# Shaping a nanobody against a DUF3791 protein

The target was a DUF3791 domain-containing protein from Paraprevotella. Its binding site was a largely helical surface on which nonpolar side chains lay among charged and polar ones.

Target sequence: MEKYIELSNEEIRLGFVSTCIESVAAALKRPYHEVFLRMKKTGMIRDYIYHCYDALHSDSLENVTAELIGLLKKRGG

Starting nanobody: QVQLVESGGGVVQPGRSLRLSCAASGFSISDYLLGWYRQAPGKQRELVASILPSTGSTNYADSVKGRFTISRDNSKNTMYLQMNSLKPEDTAVYYCATFGLDPRTGGPNEHWGQGTQVTVSS

The predicted pose of the binder on its target:
Amino acid sequence: MEKYIELSNEEIRLGFVSTCIESVAAALKRPYHEVFLRMKKTGMIRDYIYHCYDALHSDSLENVTAELIGLLKKRGG
Amino acid sequence: QVQLVESGGGVVQPGRSLRLSCAASGFSISDYLLGWYRQAPGKQRELVASILPSTGSTNYADSVKGRFTISRDNSKNTMYLQMNSLKPEDTAVYYCATFGLDPRTGGPNEHWGQGTQVTVSS
């Protein structure tokens, strides 16, 4: 199916960030806003997920989620 | 001091193979997202291959799948790109890079090599 609305690179990356947070929150069985704040505190939002979009988005959401949970636990989030 | 140094580039005929190496010093690569990028003349730099640090999962650009393999050897603190069945369109400067977070501050901790030229021509 062809998309008829073209998103900016910024919007695409932010959508991916939101999807990652949702996936981590679902895996941890915690509320989205709690997990968002924990990930933000550790720098994972801007300086990892957003910054490394090219490398992360090409992997499965399952693998990315496992990666992010591991990183969050390492950073005491 | 932190450094990434690429080697293994050169001029080869189509269909041949090259192996690029990227040796790291001043930090351990085991904690970082590892990537190979390339930039052809007049084009934007593009991700070629990557490894996630925790899972070891690898990913490739569609244009190189089945031909290129990224790997790492933590004991040598080195990552590699095996490039098989090379085509003229693979001609580019290849860069290795590492991405992570500063363990103390949580800020970005990103390193790049200076690049190695790969030229595929008859």

Residues are numbered sequentially along each chain, without an antibody scheme. In the starting model, the binder's CDR1 loop met target Leu56 and Lys74, CDR2 lay along target Asp59, Asn63 and Glu67, and CDR3 reached target Tyr48, His51 and Arg75. All structures and binding effects described here were computed, and experiments would be needed to confirm them.

Each design was compared with the parent sequence, meaning the best one so far, and its swaps were carried forward only where stated.

## The CDR1 and CDR3 contacts

The first design combined L33F+D102S. Binder Leu33 in CDR1 had rested against target Tyr48, Cys52, Ala55 and Leu56, while the backbone of Asp102 in CDR3 had hydrogen-bonded to target Arg75. The pair was predicted to impair binding severely, and no reliable complex emerged. A rigid phenyl ring may have been too large for leucine's place, although either swap could have been responsible.

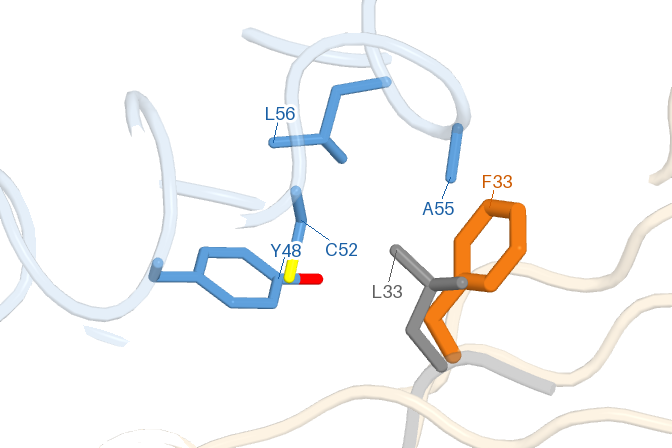
L33F is shown with the old side chain in gray, the new one in orange, and target Tyr48, Cys52, Ala55 and Leu56 in blue. Only one of the repeated predictions is pictured each time, with dashes for its possible hydrogen bonds; some don't hold up in repeat predictions, and the text doesn't count them.

G100L+G107Y replaced CDR3 glycines that had both grazed target Asp47, with Gly100 also near target Tyr48. This design was predicted to diminish binding greatly. Its placement on the target was uncertain. Glycine permits tight turns and close approaches, so added bulk at either position may have distorted the loop.

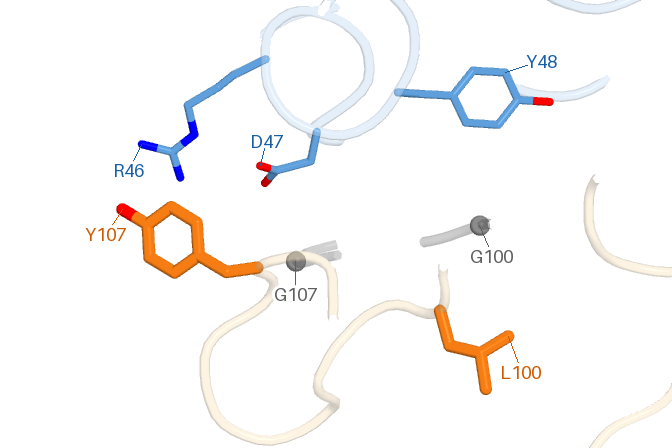
G100L+G107Y is laid onto the parent's pose beside target Arg46, Asp47 and Tyr48.

L101E changed a CDR3 leucine that had lain against target Gly43, Met44, Asp47, Tyr48 and Arg75. The swap was predicted to be strongly deleterious. Glutamate formed a salt bridge with target Arg75 but abandoned the rest of that patch, suggesting that an ion pair could not repay the loss of nonpolar packing.

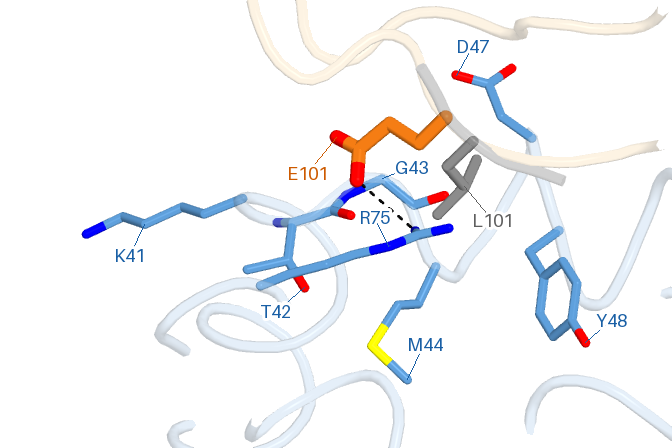
L101E is shown with target residues including Gly43, Met44, Asp47, Tyr48 and Arg75.

L33I+F99S altered binder Leu33, in its cluster around target Cys52, and Phe99 of CDR3, which had touched the same cysteine. The combination was predicted to be neutral. Isoleucine kept leucine's partners, whereas serine scarcely reached the cysteine. The aromatic ring therefore seemed dispensable, unless isoleucine compensated for its loss.

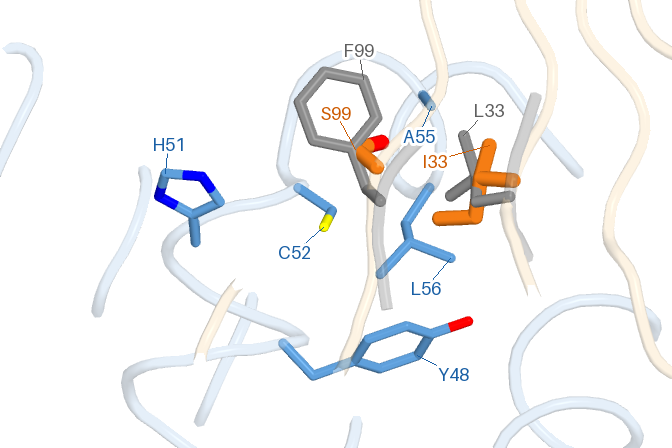
L33I+F99S is shown with target Tyr48, His51, Cys52, Ala55 and Leu56.

In L33Y+F99W, the same binder neighbours of target Cys52 became tyrosine and tryptophan. Binding was predicted to diminish sharply, and the model settled on no dependable arrangement. Both side chains had grown, making crowding a plausible cause.

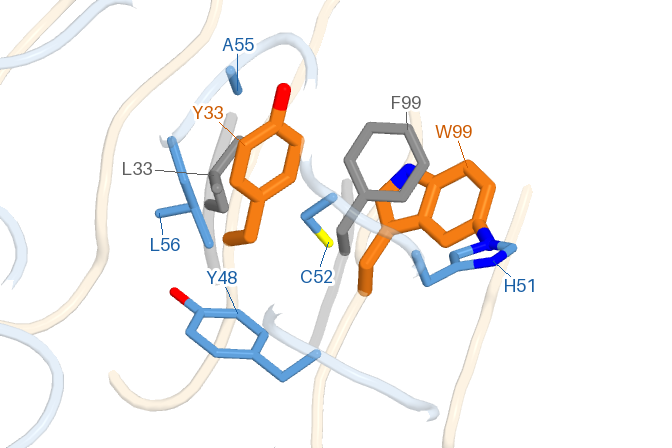
L33Y+F99W is shown with target Tyr48, His51, Cys52, Ala55 and Leu56.

## CDR2 and the flanks of CDR3

N59R replaced a CDR2 asparagine that had contacted target Ser58 and Asp59, hydrogen-bonding to the latter. It was predicted to impair binding. Arginine still touched both residues but bonded to the backbone of target Ser58 instead. Despite its complementary charge, it was probably too long to reproduce asparagine's geometry.

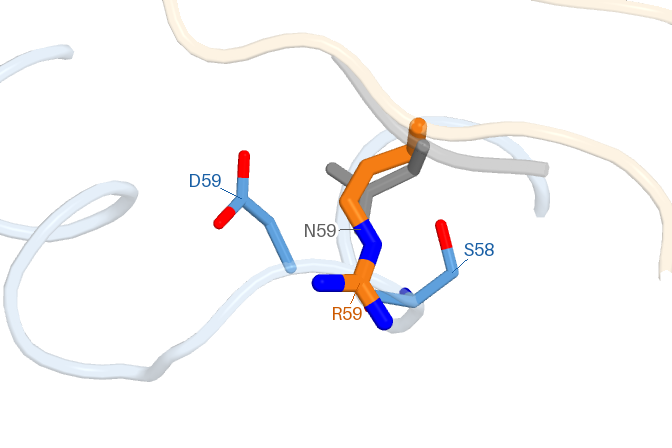
N59R is shown beside target Ser58 and Asp59.

P103I exchanged a CDR3 proline that had only brushed target Arg75. Its effect was predicted to be neutral. Isoleucine stayed just as peripheral, so its nonpolar surface apparently found little to cover.

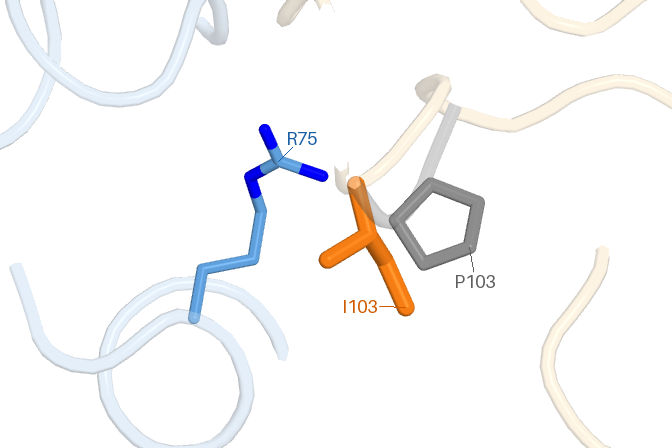
P103I is shown beside target Arg75.

L52H+P108R involved both loops: binder Leu52 had leaned on target Asp59 and Glu67, and binder Pro108 on target Asp47. The design was predicted to leave binding essentially unchanged. Histidine kept leucine's contacts, reached target Leu56 and hydrogen-bonded to target Asp59. Arginine made a salt bridge with target Asp47 and a hydrogen bond with His51, but approached the like charge of target Arg46. That repulsion, with lost CDR3 contacts to target Arg75, may have cancelled the gains.

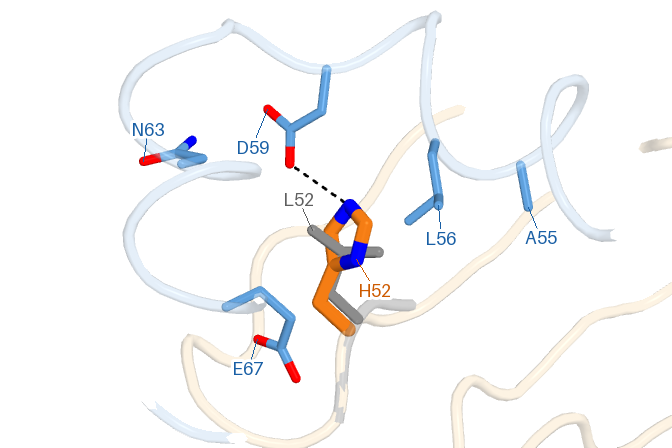
L52H is shown with target Ala55, Leu56, Asp59, Asn63 and Glu67.

N59L returned to the binder asparagine that had bonded to target Asp59. This swap was predicted to be deleterious. Leucine touched target Ala55 and Ser58, but its side chain could form no hydrogen bond. Together with N59R, the result suggested that the bond to the aspartate mattered.

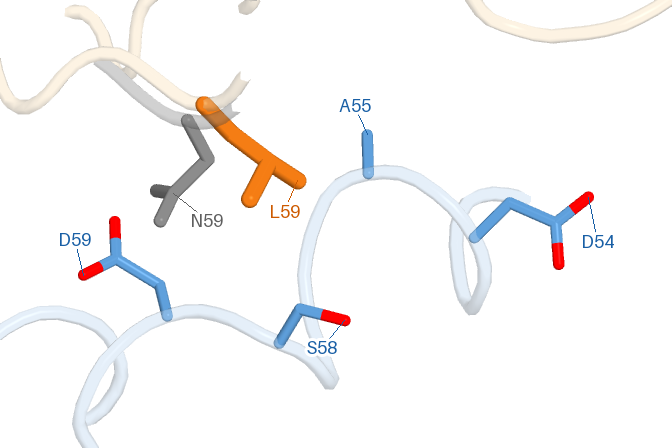
N59L is shown with target Asp54, Ala55, Ser58 and Asp59.

L52G removed the binder side chain that had spanned target Asp59 and Glu67. The change was predicted to diminish binding. Glycine retained only a glancing contact with Glu67, and new hydrogen bonds from binder Ser50 and Thr55 apparently did not compensate. The position seemed to need bulk, which leucine and histidine had both supplied.

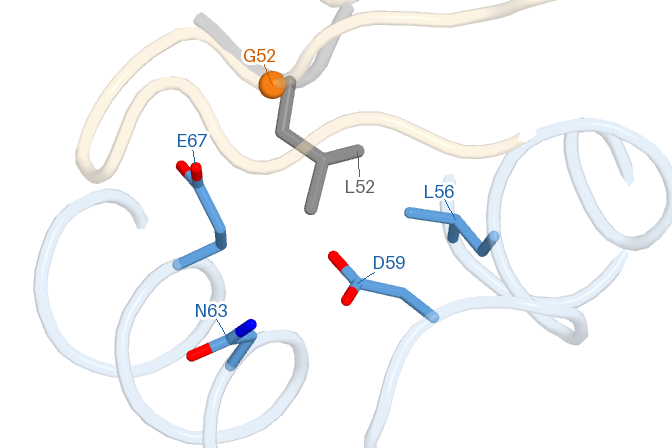
L52G is shown with target Leu56, Asp59, Asn63 and Glu67.

S54L changed a CDR2 serine that had hydrogen-bonded to target Glu67 through both its backbone and its hydroxyl. The swap was predicted to boost binding greatly, and this design became the parent sequence. Leucine kept the backbone bond and lay against Glu67, while binder Thr55 gained packing and a hydrogen bond there. Leucine probably covered the nonpolar stem of the glutamate as threonine took over the polar role. Thr55 had made the same gains in L52G, however, so they alone could not explain the result.

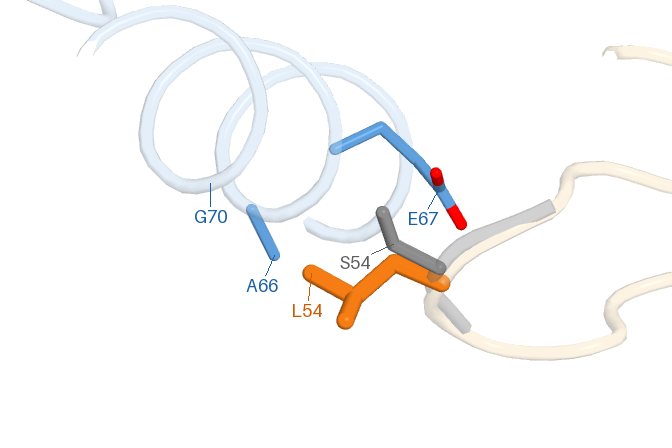
S54L is shown with target Ala66, Glu67 and Gly70.

## The surface around target Tyr48 and Arg75

L101Q+G106N altered CDR3. In the parent sequence, Leu101 had covered target Gly43, Met44, Asp47 and Tyr48, while Gly106 had skimmed target Thr42, Gly43 and Asp47. The pair was predicted to be highly deleterious. Glutamine touched target Gly43 and bonded to Arg75 but lost leucine's other packing partners, and asparagine remained marginal. The resemblance to L101E pointed toward position 101, without excluding a cost from G106N.

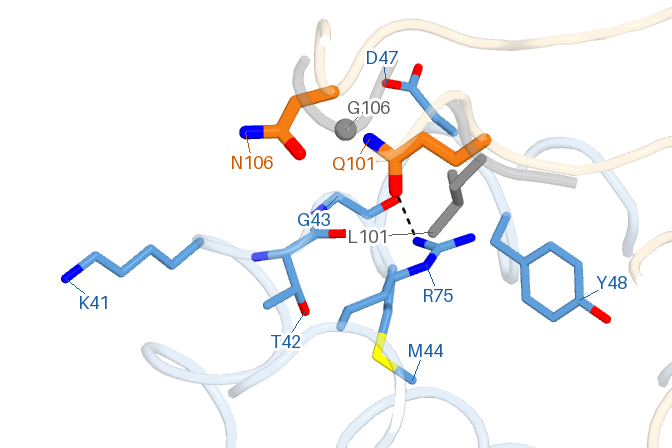
L101Q+G106N is shown with target residues including Thr42, Gly43, Met44, Asp47, Tyr48 and Arg75.

D31E+L101K changed the same binder leucine along with Asp31 of CDR1, which had formed a salt bridge with target Lys74. Together the swaps were predicted to impair binding heavily. Glutamate preserved the bridge, but the new lysine left the patch around target Met44 and lay against the positively charged Arg75. Lost packing and charge repulsion were the likely causes.

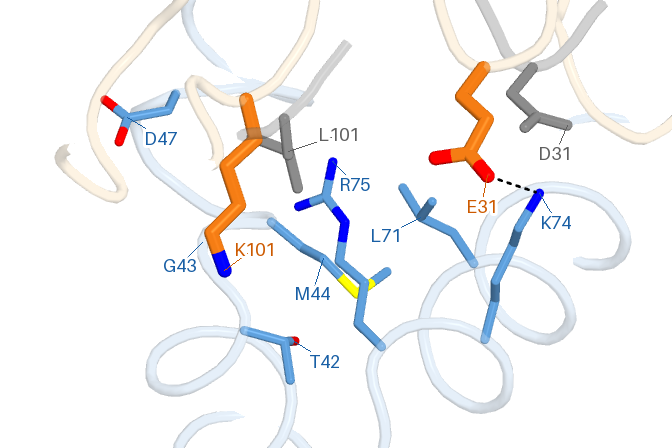
D31E+L101K is shown with target residues including Met44, Asp47, Lys74 and Arg75.

L33I+P108A replaced binder Leu33, which in this parent had touched target Ala55 and Leu56, and binder Pro108, which had touched target Asp47. The design was predicted to improve binding, and both swaps entered the parent sequence. Isoleucine contacted target Tyr48, Cys52 and Leu56, while alanine met target Asp47 and His51. Isoleucine's branching may have fitted better, or removing proline may have relaxed CDR3; neither swap was tested alone.

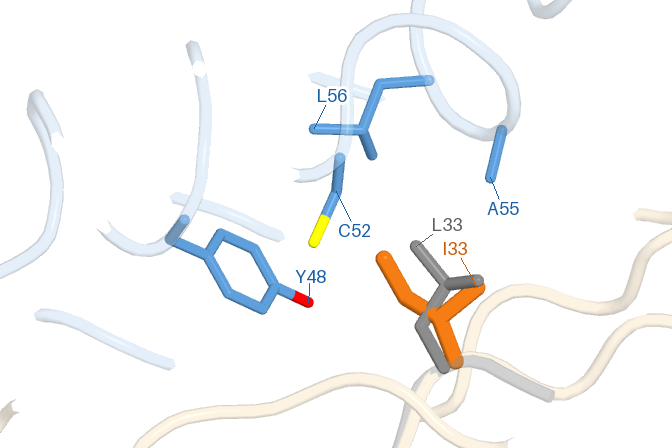
L33I is shown with target Tyr48, Cys52, Ala55 and Leu56.

G100S+N109D changed CDR3 residues Gly100, which had lightly touched target Asp47 and Tyr48, and Asn109, which had made no lasting target contact. The pair was predicted to be beneficial and was carried forward. Neither new residue engaged the target closely. Elsewhere, binder Leu101 reached target Leu71 and regained a backbone bond to Arg75, which binder Pro103 now also contacted, while binder Asp102 and Ala108 lost contacts. The benefit may thus have come indirectly, through a shift in the loop.

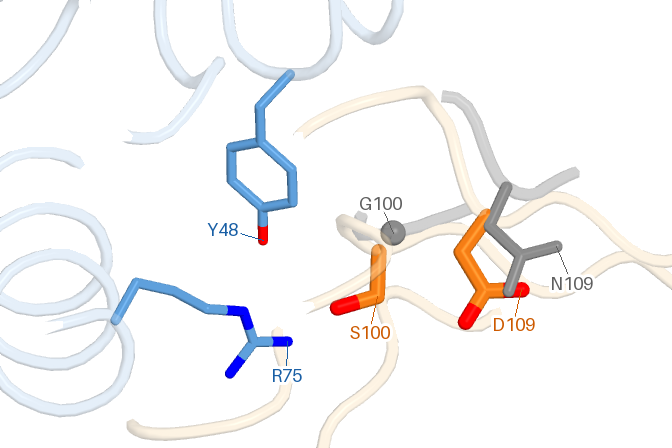
G100S+N109D is shown with target Tyr48 and Arg75.

## The polar rim and its neighbours

T55N+F99W replaced binder Thr55, which had rested on target Asn63 and Glu67 and bonded to the latter, and binder Phe99, beside target Cys52. These swaps were predicted to diminish binding markedly. Asparagine retained only the backbone bond to Glu67, whereas tryptophan still touched Cys52. The lost threonine contacts offered one explanation, but tryptophan had also appeared in the deleterious L33Y+F99W design, so its bulk remained suspect.

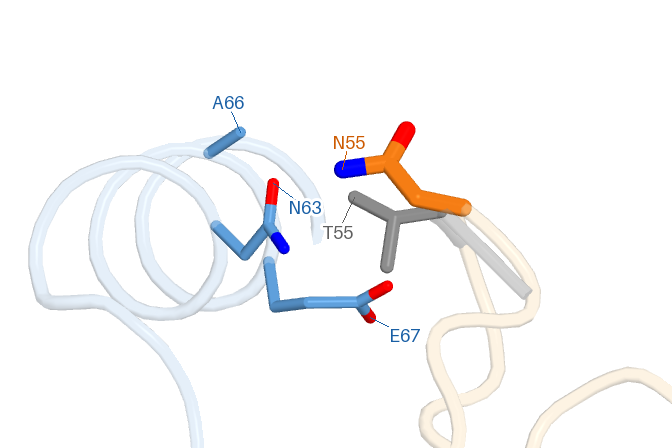
T55N is shown with target Asn63, Ala66 and Glu67.

E110D shortened a CDR3 glutamate that had hydrogen-bonded to target His51. The swap was predicted to be severely deleterious, and no trustworthy bound structure was obtained. Because the charge was unchanged, reach probably mattered: aspartate, one methylene shorter, may have been unable to meet the histidine.

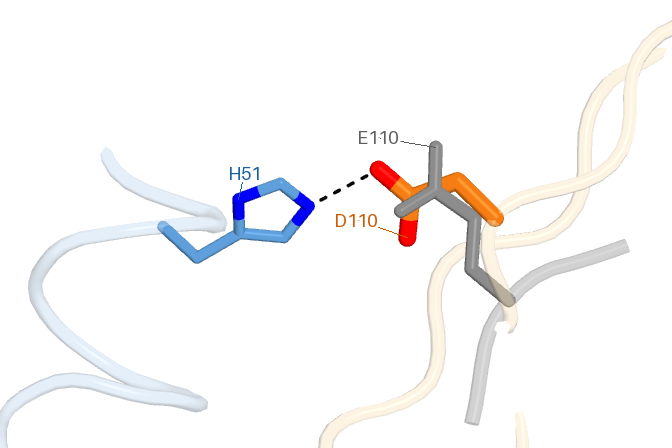
E110D is shown beside target His51.

G106H added a side chain where binder Gly106 had passed close to target Thr42, Gly43 and Asp47. It was predicted to be neutral. Histidine lay against target Thr42 and hydrogen-bonded to the backbone of target Lys41 and Thr42. These added contacts did not explain the outcome, though exposed hydrogen bonds often gain little over bonds to water.

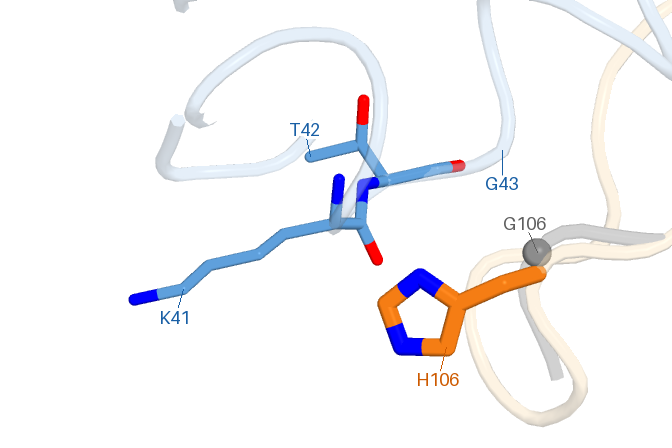
G106H is shown with target Lys41, Thr42 and Gly43.

## The interface as a whole

The best design overall carried L33I+S54L+G100S+P108A+N109D. These swaps together were predicted to improve binding greatly over the starting nanobody, and the interface was modelled with confidence.

Final nanobody: QVQLVESGGGVVQPGRSLRLSCAASGFSISDYILGWYRQAPGKQRELVASILPLTGSTNYADSVKGRFTISRDNSKNTMYLQMNSLKPEDTAVYYCATFSLDPRTGGADEHWGQGTQVTVSS

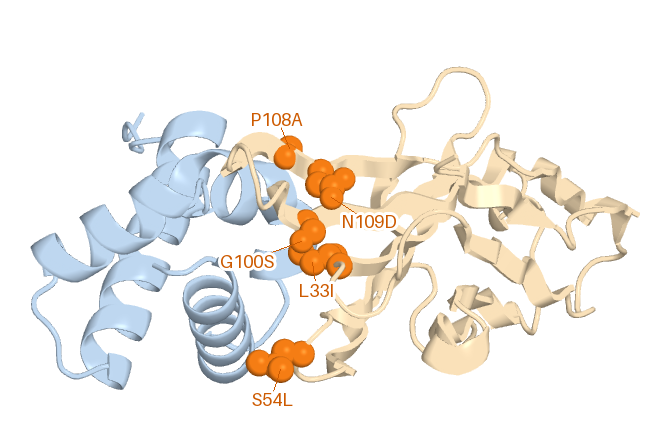
The whole final complex is shown with the target in pale blue, the binder in pale orange, and side chains that differ from the start as orange spheres.

The predictions favored a binder with aliphatic side chains on the target's nonpolar patches: leucine at position 101 against target Met44, Tyr48 and Leu71, and isoleucine or leucine at 33 beside target Leu56. Along the acidic stretch from target Asp59 to Glu67, they favored a space-filling residue at binder position 52, leucine at 54 and asparagine at 59, probably with threonine at 55. Glutamate at binder position 110 was preferred for reaching target His51, and an acidic residue at 31 maintained the modelled bridge to target Lys74. Binder positions 103 and 106 tolerated isoleucine and histidine, respectively, without gain.

The predictions argued against charged or polar replacements for binder Leu101, glycine at 52, arginine or leucine at 59, and a shorter acid at 110. On the less certain evidence of paired swaps, they also disfavored aromatic rings at 33, tryptophan at 99, and bulky side chains at 100 and 107.